Designing an antibody Fv against a Thermaceae DUF3168 domain-containing protein

Target, the DUF3168 domain-containing protein from Thermaceae: MASLQAAALRQFYAALETYPPLVALTGHVPGATSLGAGARIIGDSVRLRPHPIPGVVLGLGNRNQGGKATTHEALRDWEISLLVWAEDVFQAAEIAEAVEDFCSLARWETGPVRQAQWVSSQQMELSQDQEYISVLITVRLRIA

Starting Fv, with heavy (HC) and light (LC) chains each numbered sequentially: VH: QITLKESGPTLVKPTQTLTLTCTVSGFSYDNYILHWIRQPPGKALEWLGVIWTSRFKLYNAAFMSRLTITKDNSKNQVVLTMNNMDPVDTATYYCARMILTMRALDYWGQGTLVTVSS VL: DIQMTQSPSSLSASVGDRVTITCKASQDIRSWLAWYQQKPGKAPKLLIYDASNRYTGVPDRFSGSGYGTDFTFTISSLQPEDIATYFCQQNSSSTSTFGQGTKLEIK

Predicted complex (target, then binder):
Amino acid sequence: MASLQAAALRQFYAALETYPPLVALTGHVPGATSLGAGARIIGDSVRLRPHPIPGVVLGLGNRNQGGKATTHEALRDWEISLLVWAEDVFQAAEIAEAVEDFCSLARWETGPVRQAQWVSSQQMELSQDQEYISVLITVRLRIA
Amino acid sequence: QITLKESGPTLVKPTQTLTLTCTVSGFSYDNYILHWIRQPPGKALEWLGVIWTSRFKLYNAAFMSRLTITKDNSKNQVVLTMNNMDPVDTATYYCARMILTMRALDYWGQGTLVTVSS
Amino acid sequence: DIQMTQSPSSLSASVGDRVTITCKASQDIRSWLAWYQQKPGKAPKLLIYDASNRYTGVPDRFSGSGYGTDFTFTISSLQPEDIATYFCQQNSSSTSTFGQGTKLEIK
Repeated sequence: MASLQAAALRQFYAALETYPPLVALTGHVPGATSLGAGARIIGDSVRLRPHPIPGVVLGLGNRNQGGKATTHEALRDWEISLLVWAEDVFQAAEIAEAVEDFCSLARWETGPVRQAQWVSSQQMELSQDQEYISVLITVRLRIA
Repeated sequence: QITLKESGPTLVKPTQTLTLTCTVSGFSYDNYILHWIRQPPGKALEWLGVIWTSRFKLYNAAFMSRLTITKDNSKNQVVLTMNNMDPVDTATYYCARMILTMRALDYWGQGTLVTVSS
Repeated sequence: DIQMTQSPSSLSASVGDRVTITCKASQDIRSWLAWYQQKPGKAPKLLIYDASNRYTGVPDRFSGSGYGTDFTFTISSLQPEDIATYFCQQNSSSTSTFGQGTKLEIK
């Protein structure tokens, strides 16, 4: 039986990796699990090397107890990370914007995810020998 | 509450261009996904296209040469334009919202019948 | 393009009967299939999404099942108000496709 966090991450990933604007921007083949099969949006289940460029890689983040409700069900906040890899700043900006739009478009009517809120996008500082741009996106999942 | 309403002409002559407007309310217009569907009288539903964002749209291949879908961000409207109308294009035209995580059309407009005849 | 083949094209049944309608996709669409009810002169209404989940407010007698290419919609005990045309729709790809519909009549 999967943990609540694992189930929520799977639900979020399944919706994200099939979101057509992001699929178009990354060249991702929905359902692919290897670079050769066309994986460019990578979930928690596999760590690929080399990572996709362009691509989006989901990571684990901090879990916090979320807002307090008077309901019988406690919500938990979990900040997750998405690491964007891109060839230049313009591609990175487009991919990051597509992720932000995804969060605002998604409606979570079933499953453990109740909300996915974009929190921030920030370009990561790169070492001098890197030939690509990284953007760290923080998303807050509210789960129950 | 979420509301969708189609508006535009109900009678169009052959060769003319049809312009239909879907007016949406109850959600931000930048965070909705909207489909256009038509239904000829007594026939099946026929998908025309979808607008995911103001910059990302997809069309039924059978119509893509004469079909355009755009968003008017200032008016909460999505506009369907179909060129070179023919009597076979007579149908009720619907706009409908898709919930991304359901991949289903949960809210439909009432539909507008467009008749193409001389 | 993904084609949706819906059967039967029409169906006649008595109140209380179990009614089954099928849709077959020309390629794997996972569970990304919805079922709609359309009464004459009205817009379609969503009944089932993600192959098997009832939409809010939909009676328990309506259900769906399937995964991949073969999908089934069932009304467990037909009611007089269920006279309608029923459509399936796939949304698995960048485009969308409706089945041709099943017209349901009460004997």

However believable, the structures and binding effects here are computed, not measured.

Problem: HC R103 hydrogen-bonds to the side chain and backbone of target T18. What does HC R103N do?

Solution: The variant is expected to be a far weaker binder, so the starting design remains the reference, the best so far. No reliable pose emerges, but asparagine may be too short or lack a useful charge.

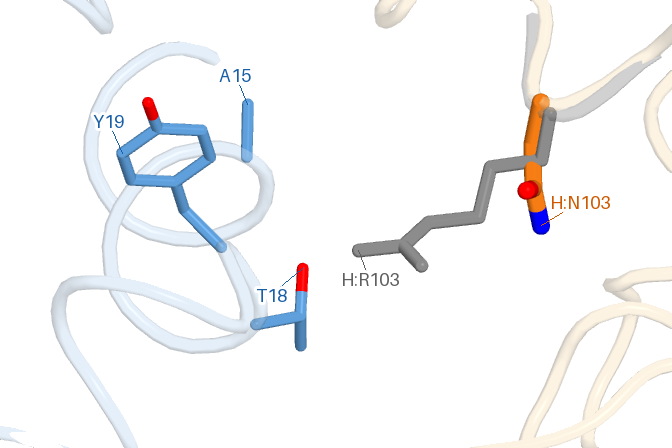
HC R103N is overlaid on the reference pose near target A15, T18 and Y19, with the old side chain gray, the new orange and the target blue. Throughout, dashed lines are the polar contacts of just the one model drawn; the text follows the consensus of the predictions, so the two can differ.

Problem: LC R30 forms a salt bridge with target E17. How does LC R30S fare?

Solution: It is inferior by the score and is dropped. Its placement is uncertain, though a neutral serine cannot keep the salt bridge, which probably matters.

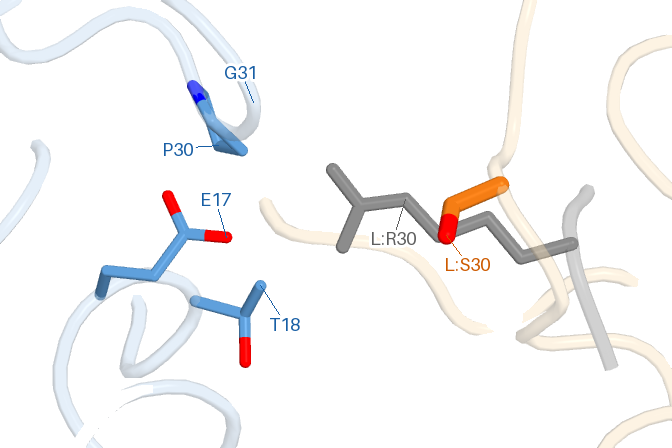
LC R30S is shown with target E17, T18, P30 and G31.

Problem: HC I33 touches target L105, HC W52 lies against target Y19, P20 and P21, and LC R30 pairs with target E17. What follows from HC I33T + HC W52L + LC R30Y?

Solution: A much weaker binder is expected, and the reference stands. With three swaps and no trustworthy pose, no single one can be blamed.

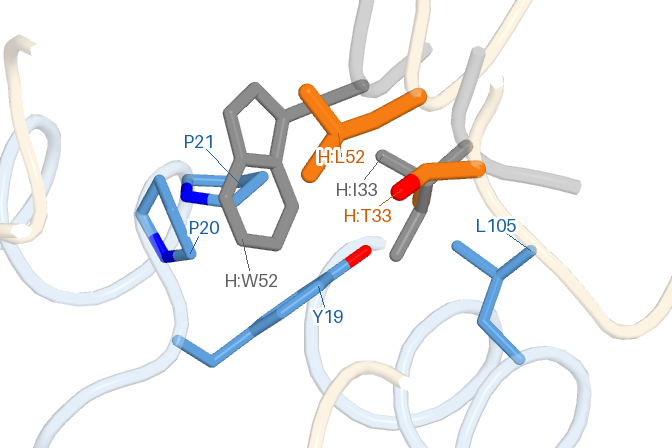
HC W52L + HC I33T appear with target Y19, P20, P21 and L105.

Problem: What if HC W52K alone replaces the ring resting on target Y19, P20 and P21?

Solution: By the score, this variant is far inferior and is set aside. Its contacts are unresolved, but prolines stack well against aromatic faces, and a flexible, charged lysine is probably a poor substitute.

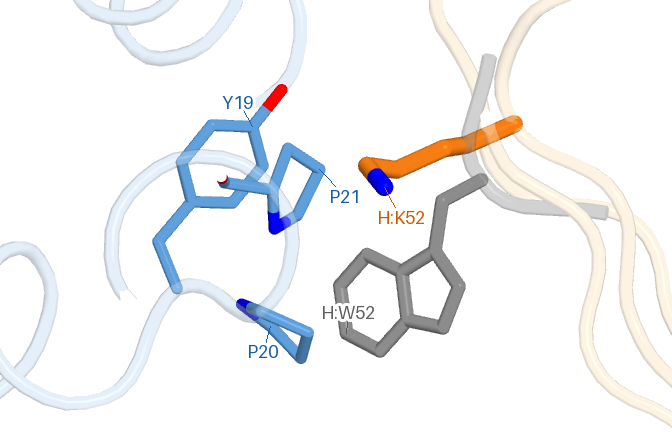
HC W52K is overlaid on the reference pose beside target Y19, P20 and P21.

Problem: HC F56 covers target P20, P21 and A24, while LC W32 meets target T18. How does HC F56W + LC W32S compare?

Solution: It is expected to bind far more weakly, leaving the reference unchanged. No dependable pose shows why. The larger ring might crowd its site, or serine might leave target T18 uncovered.

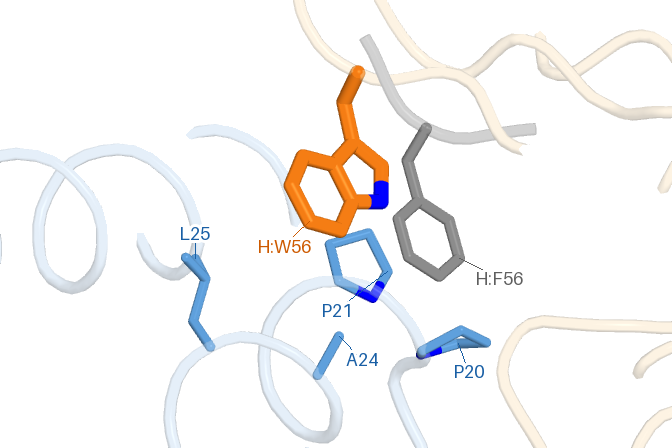
HC F56W is shown with target P20, P21, A24 and L25.

Problem: HC N31 only grazes target S104, L105 and R107, and LC S93 has no lasting contact. What comes of HC N31M + LC S93V?

Solution: The variant is superior by the score and becomes the reference. HC M31 rests against target D101, S104 and L105, LC V93 nestles among target T18, P20, V23 and P30, and HC Y29 now reaches target R107. Burying more nonpolar surface probably helps, though the two swaps' shares are unknown.

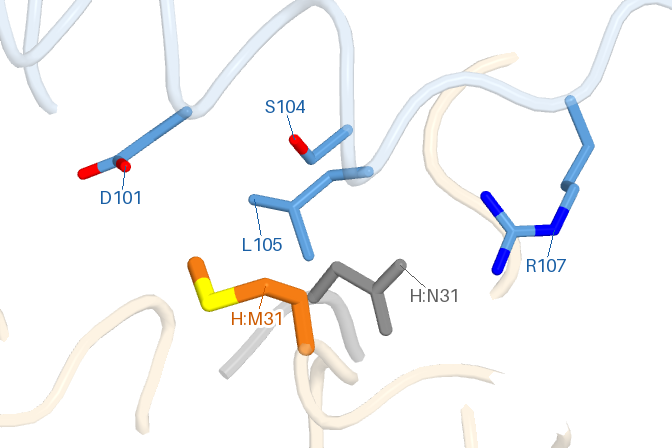
HC N31M appears with target D101, S104, L105 and R107.

Problem: HC I33 still touches target L105. What is the effect of HC I33M?

Solution: Expect a far weaker binder, so isoleucine stays. The variant cannot be placed reliably. Since both residues are hydrophobic, isoleucine's compact, branched shape may be what counts.

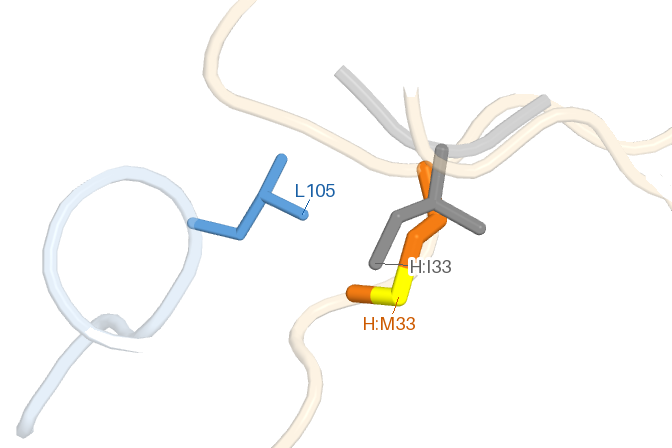
HC I33M is shown beside target L105.

Problem: LC R30 now bonds to the backbone of target P30 as well as pairing with target E17. Where does LC R30T land?

Solution: It is far inferior by the score, and arginine is kept. The pose is unsettled, but threonine, like serine, presumably lacks the reach and charge for these partners.

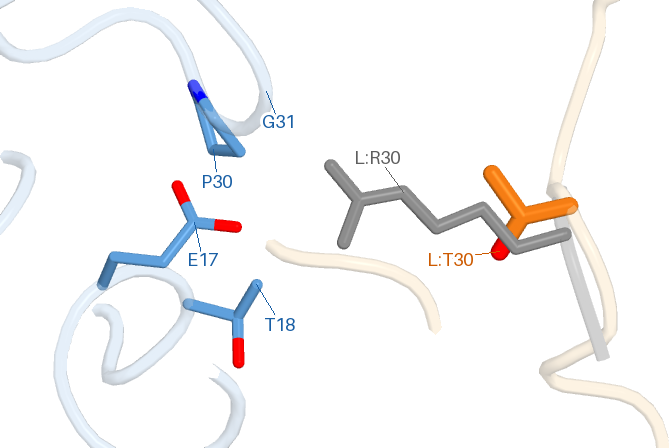
LC R30T appears with target E17, T18, P30 and G31.

Problem: HC I33 meets target L105, HC I99 meets target R107, and LC V93 contacts target T18, P20, V23 and P30. What about HC I33M + HC I99D + LC V93Y?

Solution: Much weaker binding is expected, and none of the swaps is kept. There is no credible pose to inspect. HC I33M was very costly alone, so this says little about the other two.

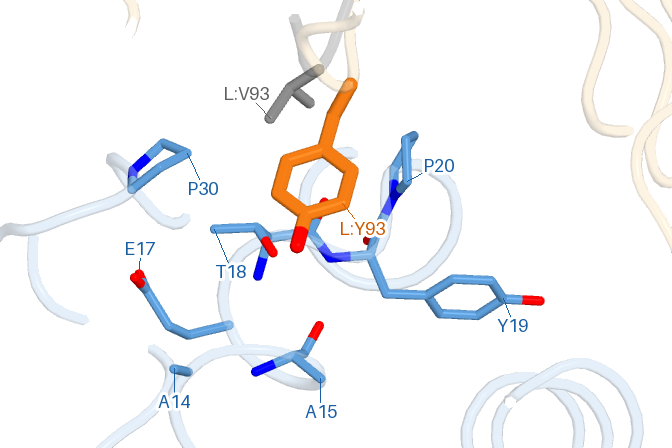
LC V93Y is overlaid on the reference pose among target A14, A15, E17, T18, Y19, P20 and P30.

Problem: HC W52 lies against target Y19, P20 and P21. How does HC W52Y fare?

Solution: Far superior by the score, it becomes the reference. Tyrosine keeps both proline contacts, and HC R55 gains a salt bridge to target D101, while HC M31 leaves that aspartate and HC Y29 leaves target R107. A smaller ring may let the loops settle differently while preserving an aromatic face that leucine and lysine lack.

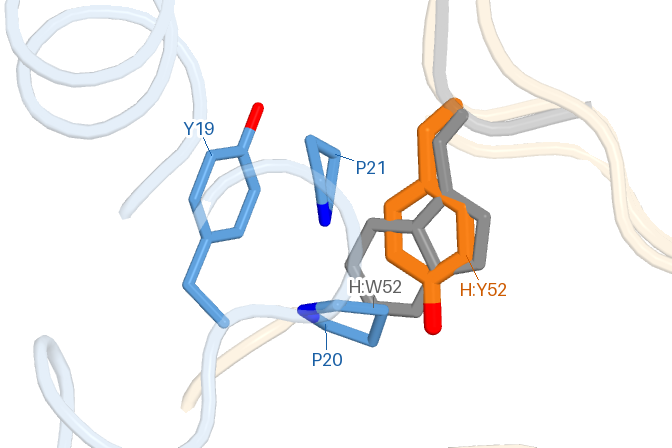
HC W52Y is shown with target Y19, P20 and P21.

Problem: HC R55 forms salt bridges with target E97 and D101, and LC V93 touches target T18, P20, V23 and P30. What does HC R55L + LC V93T do?

Solution: This variant is expected to be a far weaker binder and is dropped. Leucine makes no stable contact, and threonine keeps only target T18 and P30. Either loss could be responsible. HC Y29 returns to target R107 and HC R97 no longer sits near that like charge, evidently without compensating.

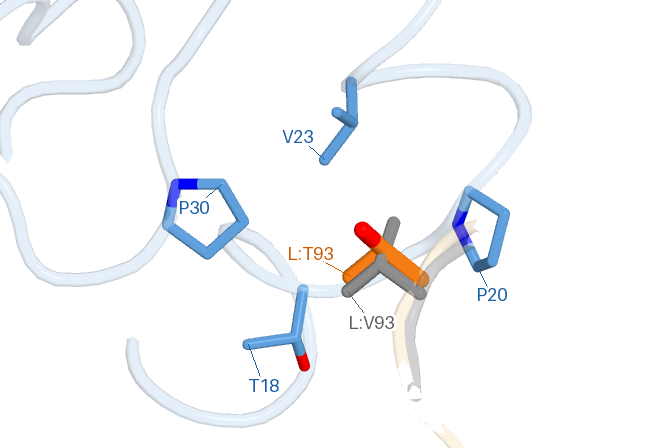
LC V93T appears with target T18, P20, V23 and P30.

Problem: HC M31 touches target S104, and HC R103 bonds to the backbone of target T18. How does HC M31N + HC R103K compare?

Solution: It is about level by the score, so the reference stays. Asparagine hydrogen-bonds to target S104, while lysine bonds to and leans on target T18. Each seems an adequate substitute, although opposing effects could cancel.

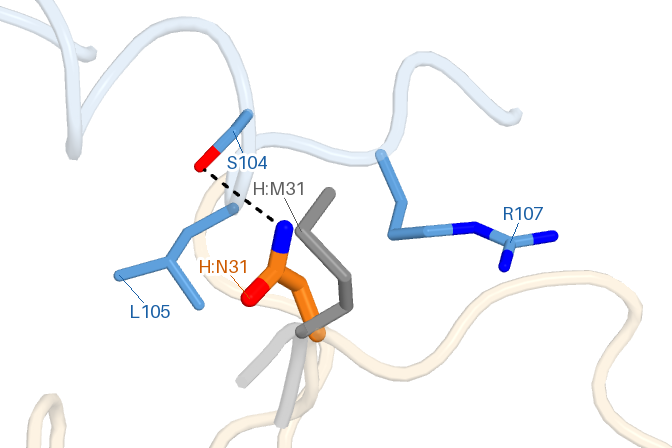
HC M31N is shown with target S104, L105 and R107.

Problem: What if HC R103Y replaces the arginine bonded to the backbone of target T18?

Solution: A weaker binder is expected, and arginine remains. Tyrosine bonds to both backbone and side chain of target T18. HC Y29 gains target R107 and HC M31 gains target D101, but LC V93 loses target V23. These contacts do not clearly explain the decline. Together with the asparagine and lysine variants, it suggests a preference for a long, positive side chain.

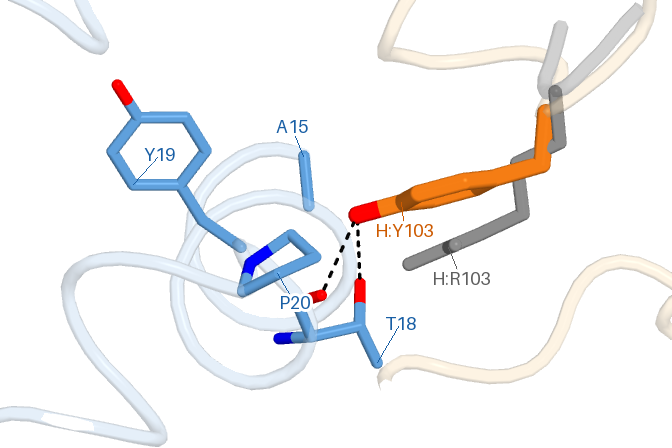
HC R103Y appears with target A15, T18, Y19 and P20.

Problem: HC Y29 and LC S94 have no consistent contacts, and HC M31 touches target S104. What follows from HC Y29L + HC M31N + LC S94F?

Solution: The variant is superior by the score and becomes the reference. LC F94 covers target P20, V23 and A24. HC N31 bonds to the backbone of target S104 and touches target R107, while HC L29 just brushes target L105, which HC L100 now also contacts. HC R55 loses its bridge to target D101, and HC R97 is no longer close to target R107. The phenylalanine's nonpolar contacts plausibly help, but no variant isolates them.

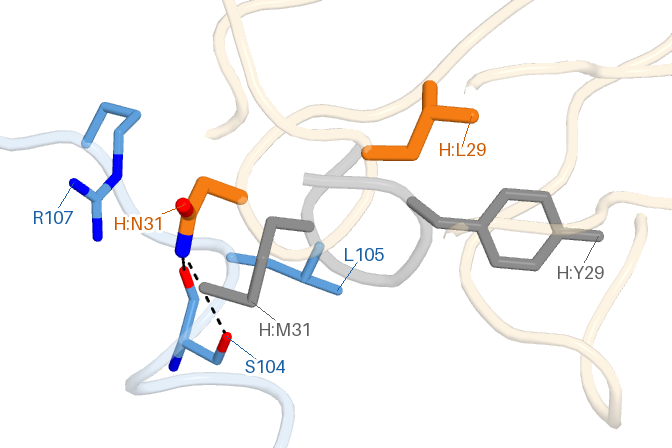
HC M31N + HC Y29L are shown with target S104, L105 and R107.

The best design overall carries HC Y29L + HC W52Y + LC S93V + LC S94F and is expected to be a far stronger binder than the start: VH: QITLKESGPTLVKPTQTLTLTCTVSGFSLDNYILHWIRQPPGKALEWLGVIYTSRFKLYNAAFMSRLTITKDNSKNQVVLTMNNMDPVDTATYYCARMILTMRALDYWGQGTLVTVSS VL: DIQMTQSPSSLSASVGDRVTITCKASQDIRSWLAWYQQKPGKAPKLLIYDASNRYTGVPDRFSGSGYGTDFTFTISSLQPEDIATYFCQQNSVFTSTFGQGTKLEIK

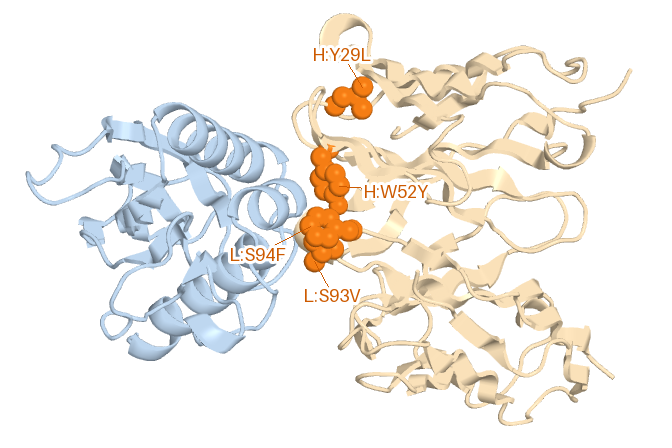
The whole final complex shows the target in pale blue and the binder in pale orange, with side chains that differ from the start as orange spheres.

The predictions favor covering target P20, P21, V23 and A24 with aromatic and nonpolar side chains: tyrosine at HC 52, the clearest single gain, alongside HC F56, LC V93 and LC F94, with LC W32 against target T18. Along target L105 to E109, they favor a branched isoleucine at HC 33, while HC L100, T101 and M102, never varied, supply further modelled contacts. HC 31 accommodates either asparagine or methionine.

They also favor long, positive side chains: arginine at LC 30 near target E17 and P30, probably arginine at HC 55 facing target E97, and arginine or lysine at HC 103, although that residue shows no steady contact in the final model. They disfavor short polar residues at LC 30 or HC 103, methionine at HC 33, and giving up the aromatic ring at HC 52.